# How a nanobody meets an STAS domain-containing protein, one mutation at a time

The target is an STAS domain-containing protein from a Gammaproteobacteria bacterium.

Target: MSGIDDADCISAMNSQLSEGAVTRAEIVRTGEARYQVSGDLVFATVPALLQKAAPLLAQSRVVTLDLAAVGHCDSAGLALLLEWVATGASVGQRISFLNIPEALVGIARLSNAESLLPTA

Starting nanobody: QVQLVETGGGLVQAGGSLRLSCAASGNTSSINIMGWFRQAPGKQRELVAAISSGGDTIYADSVKGRFTISRDNTKGSVYLQMNSLKPEDTAVYYCAAFEISRGGSLYAYWGRGTQVTVSS

Backbone model:
Amino acid sequence: MSGIDDADCISAMNSQLSEGAVTRAEIVRTGEARYQVSGDLVFATVPALLQKAAPLLAQSRVVTLDLAAVGHCDSAGLALLLEWVATGASVGQRISFLNIPEALVGIARLSNAESLLPTA
Amino acid sequence: QVQLVETGGGLVQAGGSLRLSCAASGNTSSINIMGWFRQAPGKQRELVAAISSGGDTIYADSVKGRFTISRDNTKGSVYLQMNSLKPEDTAVYYCAAFEISRGGSLYAYWGRGTQVTVSS
């Protein structure tokens, strides 16, 4: 099995097994270089979302991701944001976020990140 | 600006250990999260581990139980202890530092990377 590692297979299976307990994560384009993310950003949903998002986000050099419709988050949700920034950096893409969920703010608030969050 | 310099990479036998270090310099007072990412040939850069200034940690599933991230809160340096290394851990490892801007963006600073090669 070339090109596919065990982590990808395990992530897909976990997403299927826990789909009934969590809201599937989705990403849709809502405007010029703007996308809405919805559903839960948790261990069960994040891997599939990363795969769905890759071809969509590759279309633009500047991308805004609106998180207002995101439900439950855990540390996988924070990891997702960091992964998107990292992927963008490797290809010269600029990633911005709107409406970062309170759950992710909570994960970050044991640092100075809370004082830096946008207050619009 | 923030500059990051990685050390500690090299060639190691499977089952062995390495400790990566990242020295941060420049204006580090606004850095909220530091972490390690890796990129194997032909693959995207992926999160390995991240740590907030308050000590909260995130690990990729593939390294949980084997790798430990730690941070020197005084200097903003970050370390990655890698135990039980496997050939699939072979990659260039990048140190990263993140700050959240008032506009809601995560800004990332990257080191030049250090090669880790795990032979069977």
């Amino acid at each position: 099995m070339s090109g596919i590692d065990d982590a990808d297979c395990i992530s897909a299976m976990n997403s299927q097994l826990s789909e009934g307990a969590v809201t599937r994560a989705e990403i849709v384009r809502t405007g010029e270089a703007r996308y809405q993310v919805s559903g839960d950003l948790v261990f069960a949903t994040v891997p599939a979302l990363l795969q769905k998002a890759a071809p969509l986000l590759a279309q633009s050099r500047v991308v805004t991701l609106d998180l207002a419709a995101v439900g439950h988050c855990d540390s996988a949700g924070l990891a997702l944001l960091l992964e998107w920034v990292a992927t963008g950096a490797s290809v010269g893409q600029r990633i911005s976020f709107l409406n970062i969920p309170e759950a992710l703010v909570g994960i970050a608030r044991l640092s100075n990140a809370e004082s830096l969050l946008p207050t619009a | 600006q923030v500059q990051l310099v990685e050390t500690g990479g090299g060639l190691v036998q499977a089952g062995g250990s390495l400790r990566l270090s990242c020295a941060a310099s420049g204006n580090t007072s606004s850095i909220n999260i530091m972490g390690w990412f890796r990129q194997a040939p032909g693959k995207q850069r992926e999160l390995v581990a991240a740590i907030s200034s308050g000590g909260d940690t995130i690990y990729a599933d593939s390294v949980k139980g084997r790798f430990t991230i730690s941070r020197d809160n005084t200097k903003g340096s970050v370390y990655l202890q890698m135990n039980s290394l496997k050939p699939e851990d072979t990659a260039v490892y990048y140190c990263a530092a993140f700050e959240i801007s008032r506009g809601g963006s995560l800004y990332a600073y990257w080191g030049r990377g250090t090669q880790v090669t795990v032979s069977s």

Structures and outcomes here are all computed by a prediction model, not measured, and real binding may differ. Numbering is sequential along each chain.

## First looks at CDR2 and CDR3

Q: Is methionine in place of Ser52, in CDR2, a gain or a loss for binding?

A: Seemingly a gain: predicted binding improves, and this variant becomes the parent sequence. Ser52 has no steady contact with the target, while Met52 rests against the target's Leu78 and Ile107. Nearby, the binder's Ile58 shifts its contact from Leu78 to Ala79. A likely reason is that a nonpolar side chain suits this nonpolar patch better than a small polar one.

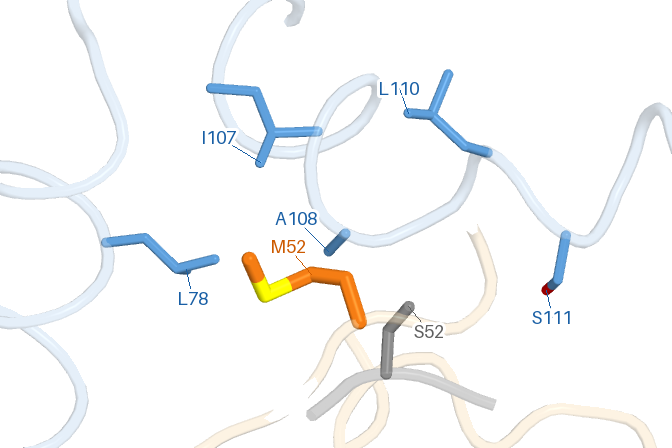
Serine 52 to methionine, with the old side chain in gray, the new one in orange and target residues, including Leu78 and Ile107, in blue. Here and below, any dashes link polar atoms that lie close in one sampled model; the text goes by what most predictions agree on, which may be fewer bonds.

Q: Do phenylalanine in place of Asp56 (CDR2), tryptophan in place of Ile100 and leucine in place of Gly103 (both CDR3) leave binding intact?

A: No, the model expects them to impair it badly, and the parent sequence stays. Before the change, Asp56 has no steady contact, the binder's Ile100 sits against the target's Ile100, and Gly103 grazes Asn99. Afterwards the model finds no placement it trusts. Three bulkier side chains at once may be more than the site can accommodate, but nothing here shows which one matters.

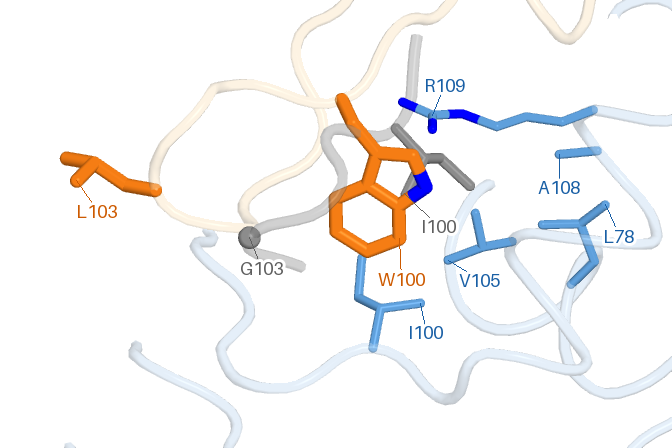
Ile100 to tryptophan and Gly103 to leucine, the variant laid onto the earlier design's pose, near the target's Ile100, Val105 and Arg109.

Q: How do proline in place of Ser101, tyrosine in place of Gly104 and phenylalanine in place of Ser105, all in CDR3, compare with the parent sequence?

A: They probably underperform it by a wide margin, so the parent is unchanged. In the parent, Ser101 touches nothing steadily, while Gly104 and Ser105 make only light contacts around the target's Phe97 and Ile100. The variant has no reliable modelled pose, so there are no new contacts to explain the loss, and the three mutations cannot be told apart.

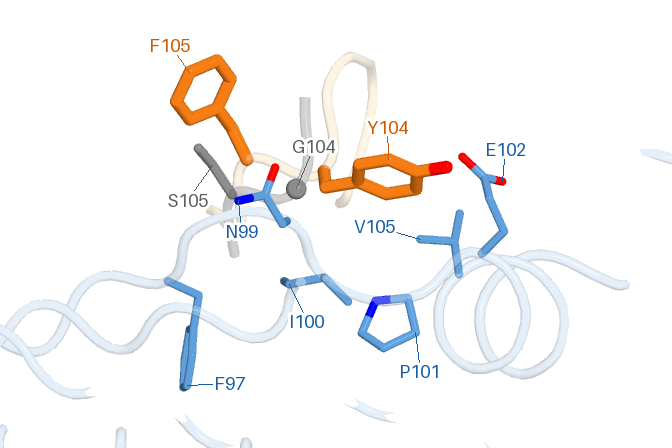
Gly104 to tyrosine and Ser105 to phenylalanine, the variant laid onto the earlier design's pose, near the target's Phe97, Asn99 and Ile100.

Q: Are phenylalanine in place of Ala50 (CDR2) and asparagine in place of both Ser101 and Gly104 (CDR3) a gain or a loss?

A: Seemingly neither; predicted binding is about the same, and the parent sequence is kept. Ala50 only brushes Leu82, whereas Phe50 lies against the target's Leu78, Ala79 and Leu82. Asn101 gains a hydrogen bond to Arg109, and Asn104 still touches Phe97 and Leu98 lightly. However, Ile58 loses its contact with Ala79, which may offset some of the new contacts.

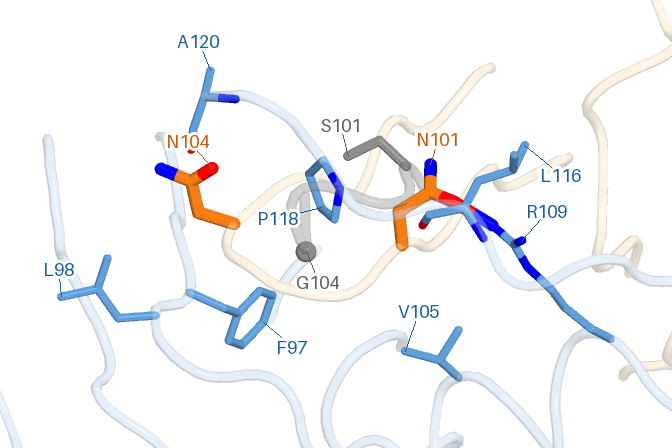
Gly104 and Ser101 to asparagine, the old binder laid onto the new pose, near the target's Phe97, Leu98 and Arg109.

## CDR1 and its surroundings

Q: Does aspartate in place of Asn32, in CDR1, leave binding intact?

A: Yes, and it is predicted to improve it; this variant is the new parent sequence. Asn32 sits against the target's Ala108 and Arg109. Asp32 stays against Arg109 and adds a salt bridge, a natural match of negative to positive charge that probably accounts for much of the gain. Elsewhere, Ser53 gains a backbone-to-backbone hydrogen bond with Ala108, Phe98 reaches Val85, and the side chain of Ser105 bonds to the backbone of Phe97.

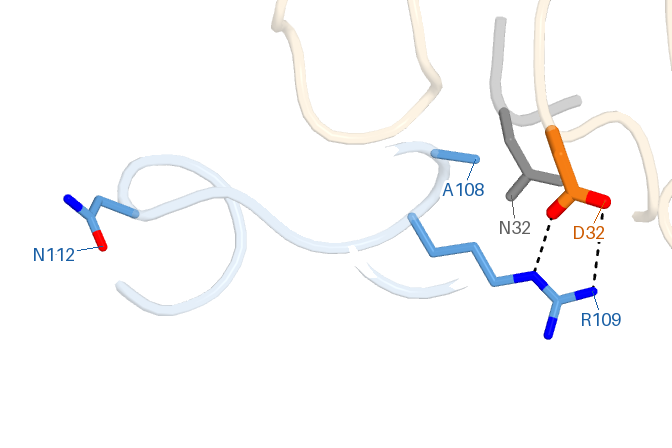
Asn32 to aspartate, with the target's Ala108, Arg109 and Asn112.

Q: How do methionine in place of Asp32, lysine in place of Ser53 (CDR2) and lysine in place of Gly103 (CDR3) compare with the parent sequence?

A: They probably underperform it, and the parent stays. Met32 still lies against Ala108 and Arg109 but has no salt bridge. Lys53 keeps the backbone bond to Ala108 and leans on Arg109 and Leu110, though the serine side chain's own bond to the Ala108 backbone is gone. Lys103 merely grazes Asn99, as Gly103 does. Losing a negative charge and adding a positive one beside Arg109 is a plausible cause, but the mutations are not separated.

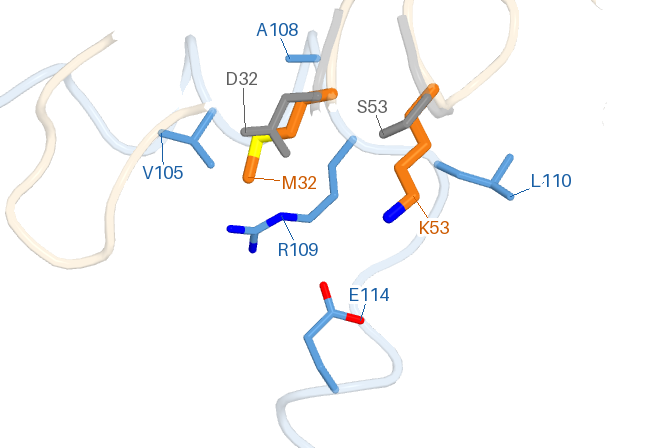
Ser53 to lysine and Asp32 to methionine, near the target's Ala108, Arg109 and Leu110.

## The middle of CDR2 and the base of CDR3

Q: Is glutamate in place of Gly54, in CDR2, a gain or a loss for binding?

A: Seemingly a large loss, by the model's estimate, so the parent sequence remains. Gly54 makes backbone hydrogen bonds to the target's Ala108 and Ser111. Glu54 has neither; it lies against Leu110 with its negative charge close to the target's Glu114. That repulsion, together with the lost bonds, probably hurts. Ser53 also loses its backbone bond with Ala108.

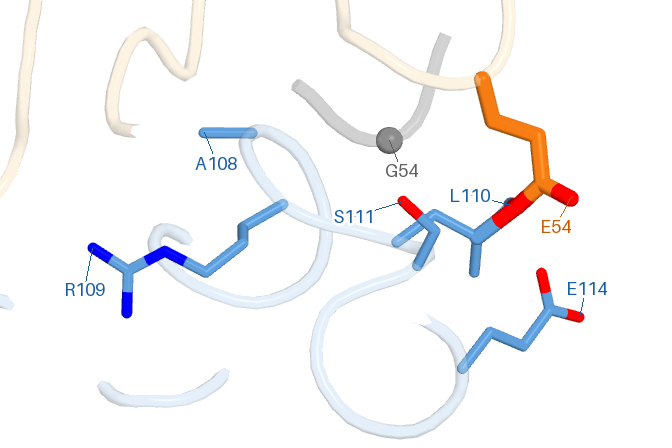
Gly54 to glutamate, with the target's Ala108, Leu110, Ser111 and Glu114.

Q: Do glycine in place of Ser53 and serine in place of Phe98, in CDR3, leave binding intact?

A: No, they are predicted to impair it severely, and the parent is unchanged. Ser53 hydrogen-bonds to the Ala108 backbone, and Phe98 sits against the target's Leu82 and Val85. The variant has no dependable pose. Swapping a large aromatic for a small polar residue at a nonpolar contact may well contribute, but the pair leaves the blame shared.

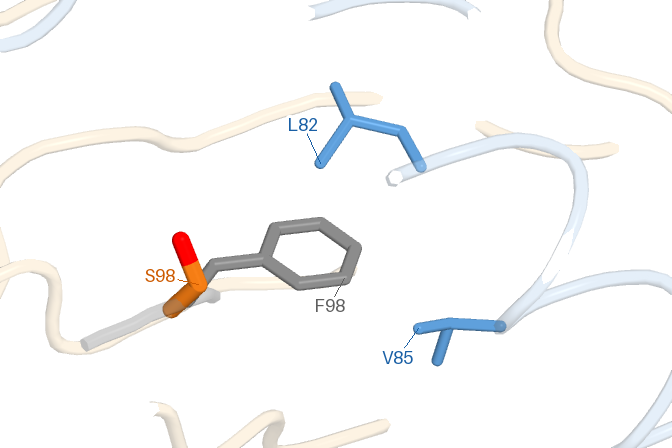
Phe98 to serine, the variant laid onto the earlier design's pose, near the target's Leu82 and Val85.

Q: How does threonine in place of Ile58, in CDR2, compare with the parent sequence?

A: It probably underperforms it by far, and the parent stays. Ile58 rests against the target's Ala79; Thr58 makes no steady contact at all. This is a single mutation, so the effect belongs to this position. The smaller, more polar side chain presumably gives up nonpolar contact that the site favors.

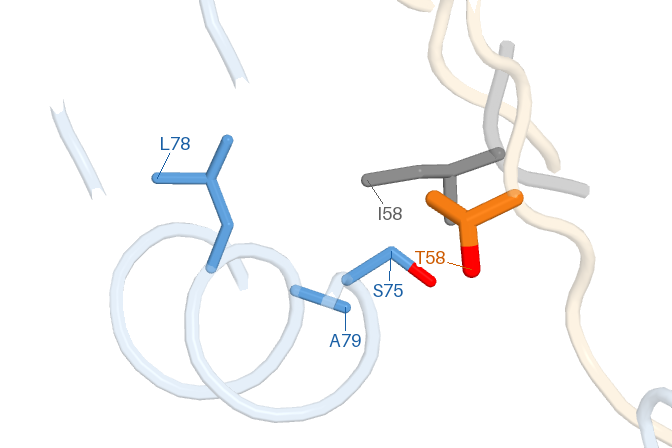
Ile58 to threonine, with the target's Ser75, Leu78 and Ala79.

Q: Are glycine in place of Phe98, glutamine in place of Gly103 and asparagine in place of Ser105, all in CDR3, a gain or a loss?

A: Seemingly a heavy loss in the model, with the parent sequence retained. Phe98 covers Leu82 and Val85, Gly103 grazes Asn99, and the Ser105 side chain bonds to the backbone of Phe97. No trustworthy pose survives the change. Removing the whole Phe98 side chain is a reasonable suspect, but the trio does not isolate it.

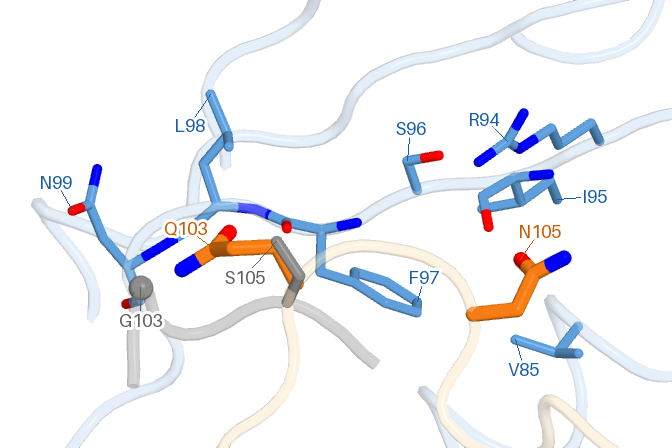
Ser105 to asparagine and Gly103 to glutamine, the variant laid onto the earlier design's pose, near the target's Phe97, Leu98 and Asn99.

Q: Does isoleucine in place of Ser105 alone leave binding intact?

A: No, it is expected to impair binding strongly, and the parent stays. The Ser105 side chain hydrogen-bonds to the backbone of the target's Phe97. Isoleucine's side chain cannot form such a bond, which may be why the model no longer settles on a confident placement.

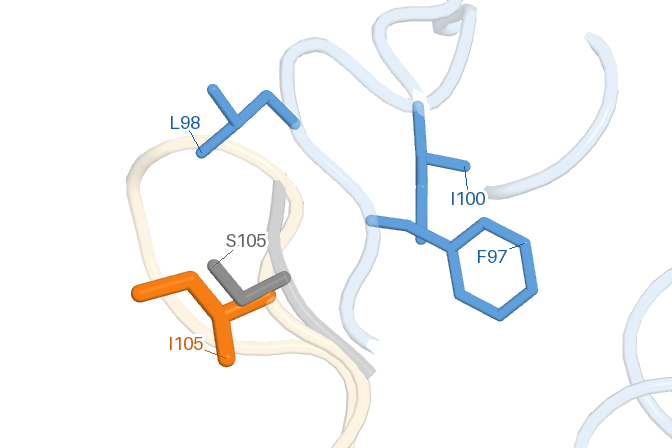
Ser105 to isoleucine, the variant laid onto the earlier design's pose, near the target's Phe97, Leu98 and Ile100.

## CDR2 and the far side of CDR3

Q: How does asparagine in place of Gly54 compare with the parent sequence?

A: It probably underperforms it, so the parent is kept. Asn54 gains contact with the target's Leu110, but Gly54's backbone bonds to Ala108 and Ser111 disappear. Met52 also loses Ile107, and Gly104 loses its backbone bond with the target's Ile100. The lost hydrogen bonds likely outweigh the one new contact.

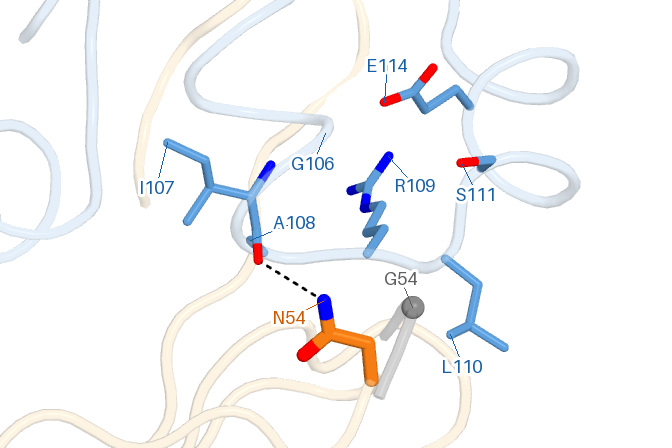
Gly54 to asparagine, with the target's Ala108, Leu110 and Ser111.

Q: Are leucine in place of Asp56 (CDR2) and arginine in place of Gly104 (CDR3) a gain or a loss for binding?

A: Seemingly a gain; predicted binding improves, and the pair enters the parent sequence. Asp56 has no steady contact, and Leu56 only brushes Ile107 and Leu110. Arg104 does more: it keeps the backbone bond with the target's Ile100, adds a side-chain bond to that same backbone, and lies against Asn99, Ile100 and Glu102. Its positive charge should suit the acidic Glu102, though the pair was not split.

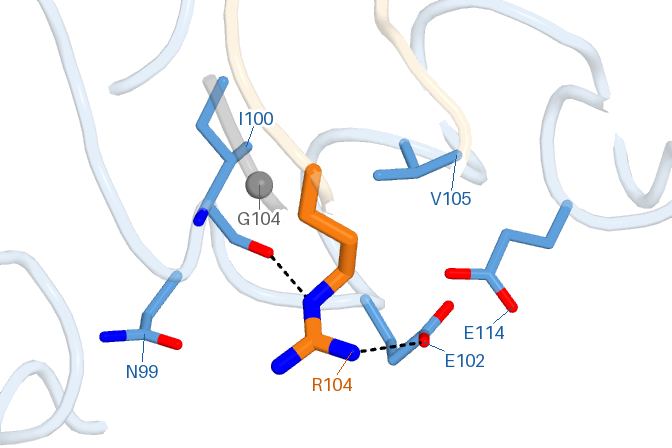
Gly104 to arginine, with the target's Asn99, Ile100 and Glu102.

Q: Does valine in place of Ser53 leave binding intact?

A: No, it is predicted to impair it greatly, and the parent is unchanged. The Ser53 side chain hydrogen-bonds to the backbone of the target's Ala108. Valine's side chain cannot replace that bond, a likely factor in the model finding no credible pose.

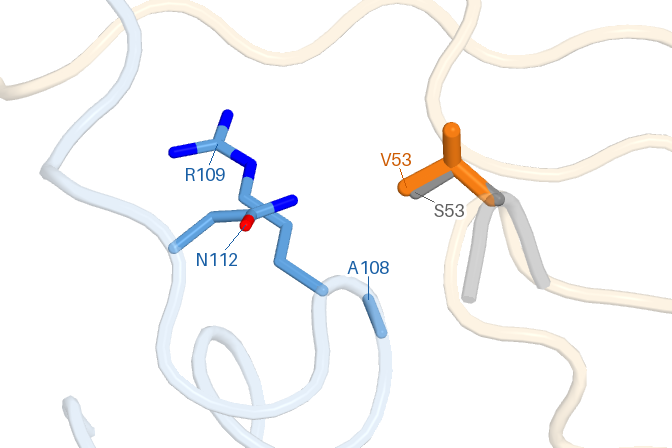
Ser53 to valine, the variant laid onto the earlier design's pose, near the target's Ala108, Arg109 and Asn112.

Q: How do threonine in place of Met52, valine in place of Ser53 and serine in place of Gly103 compare with the parent sequence?

A: Together they probably outperform it, and they become the new parent. Met52 rests against Leu78 and Ala108; Thr52 stays against Ala108 and hydrogen-bonds to its backbone through its side chain. Val53 sits against Arg109, while Ser103 has no steady contact. Thr52 may supply the polar link to Ala108 that Ser53 used to provide, which would fit valine failing beside Met52 but not here.

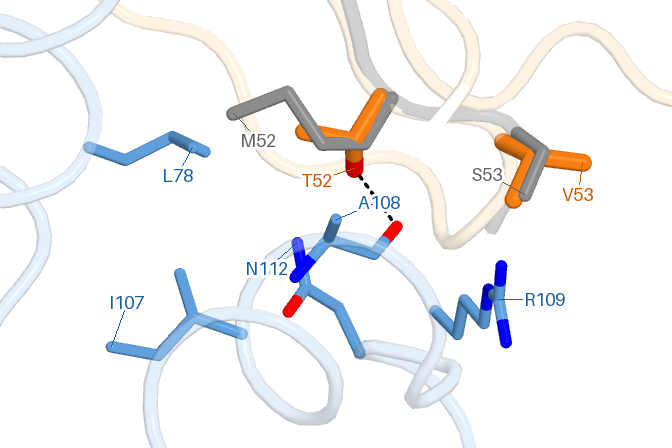
Met52 to threonine and Ser53 to valine, with the target's Leu78, Ala108 and Arg109.

Q: Are threonine in place of Gly54 and asparagine in place of Gly55, both in CDR2, a gain or a loss?

A: Seemingly a loss in predicted binding, and the parent sequence stays. Thr54 lies against Arg109, Leu110 and Ser111, and its side chain bonds to the Leu110 backbone. Yet Gly54's backbone bond with Ala108 goes, as does Thr52's side-chain bond to that residue. Residue 55 has no steady contact either way. The lost links to Ala108 probably cost more than the new contacts return.

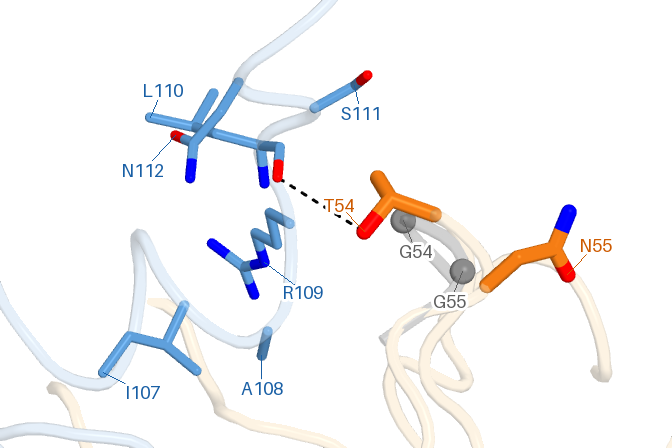
Gly54 to threonine and Gly55 to asparagine, with the target's Ala108, Arg109, Leu110 and Ser111.

## The design that remains

The best design is the last parent sequence, predicted to bind far better than the starting nanobody. It carries Asp32, Thr52, Val53, Leu56, Ser103 and Arg104.

Final nanobody: QVQLVETGGGLVQAGGSLRLSCAASGNTSSIDIMGWFRQAPGKQRELVAAITVGGLTIYADSVKGRFTISRDNTKGSVYLQMNSLKPEDTAVYYCAAFEISRSRSLYAYWGRGTQVTVSS

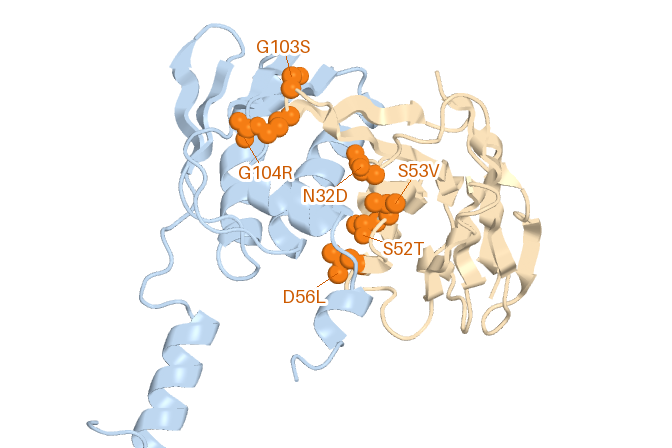
The whole final complex, with the target in pale blue, the binder in pale orange and the side chains that differ from the start as orange spheres.

## What this target wants from a binder

The predictions favor nonpolar side chains over the target's helical surface. Ile58 belongs near Leu78 and Ala79, where threonine alone does badly. Phe98 covers Leu82 and Val85, and both variants that remove it fail, though always with other changes. Ile33, Phe37, Leu47 and Trp110 also line this surface in the final model, but they were never varied.

Around Arg109 and Ala108, the needs are more polar. Position 32 favors a negative charge facing Arg109. Position 54 favors glycine: glutamate, asparagine and threonine all do worse, the last alongside a change at 55, and a negative charge near Glu114 looks especially unwelcome. Positions 52 and 53 are best chosen together, since valine at 53 fails beside Met52 but is part of a gain beside Thr52.

In CDR3, position 105 favors a small serine that can bond to the Phe97 backbone. Isoleucine fails there alone, and phenylalanine and asparagine fail in company. Position 104 appears to welcome arginine near Ile100 and Glu102, though that gain is shared with Leu56. Position 103 touches little, and its own preference remains unsettled.

The general caution is that new contacts do not guarantee a better prediction: at position 54, each larger side chain gains some while giving up backbone hydrogen bonding to Ala108.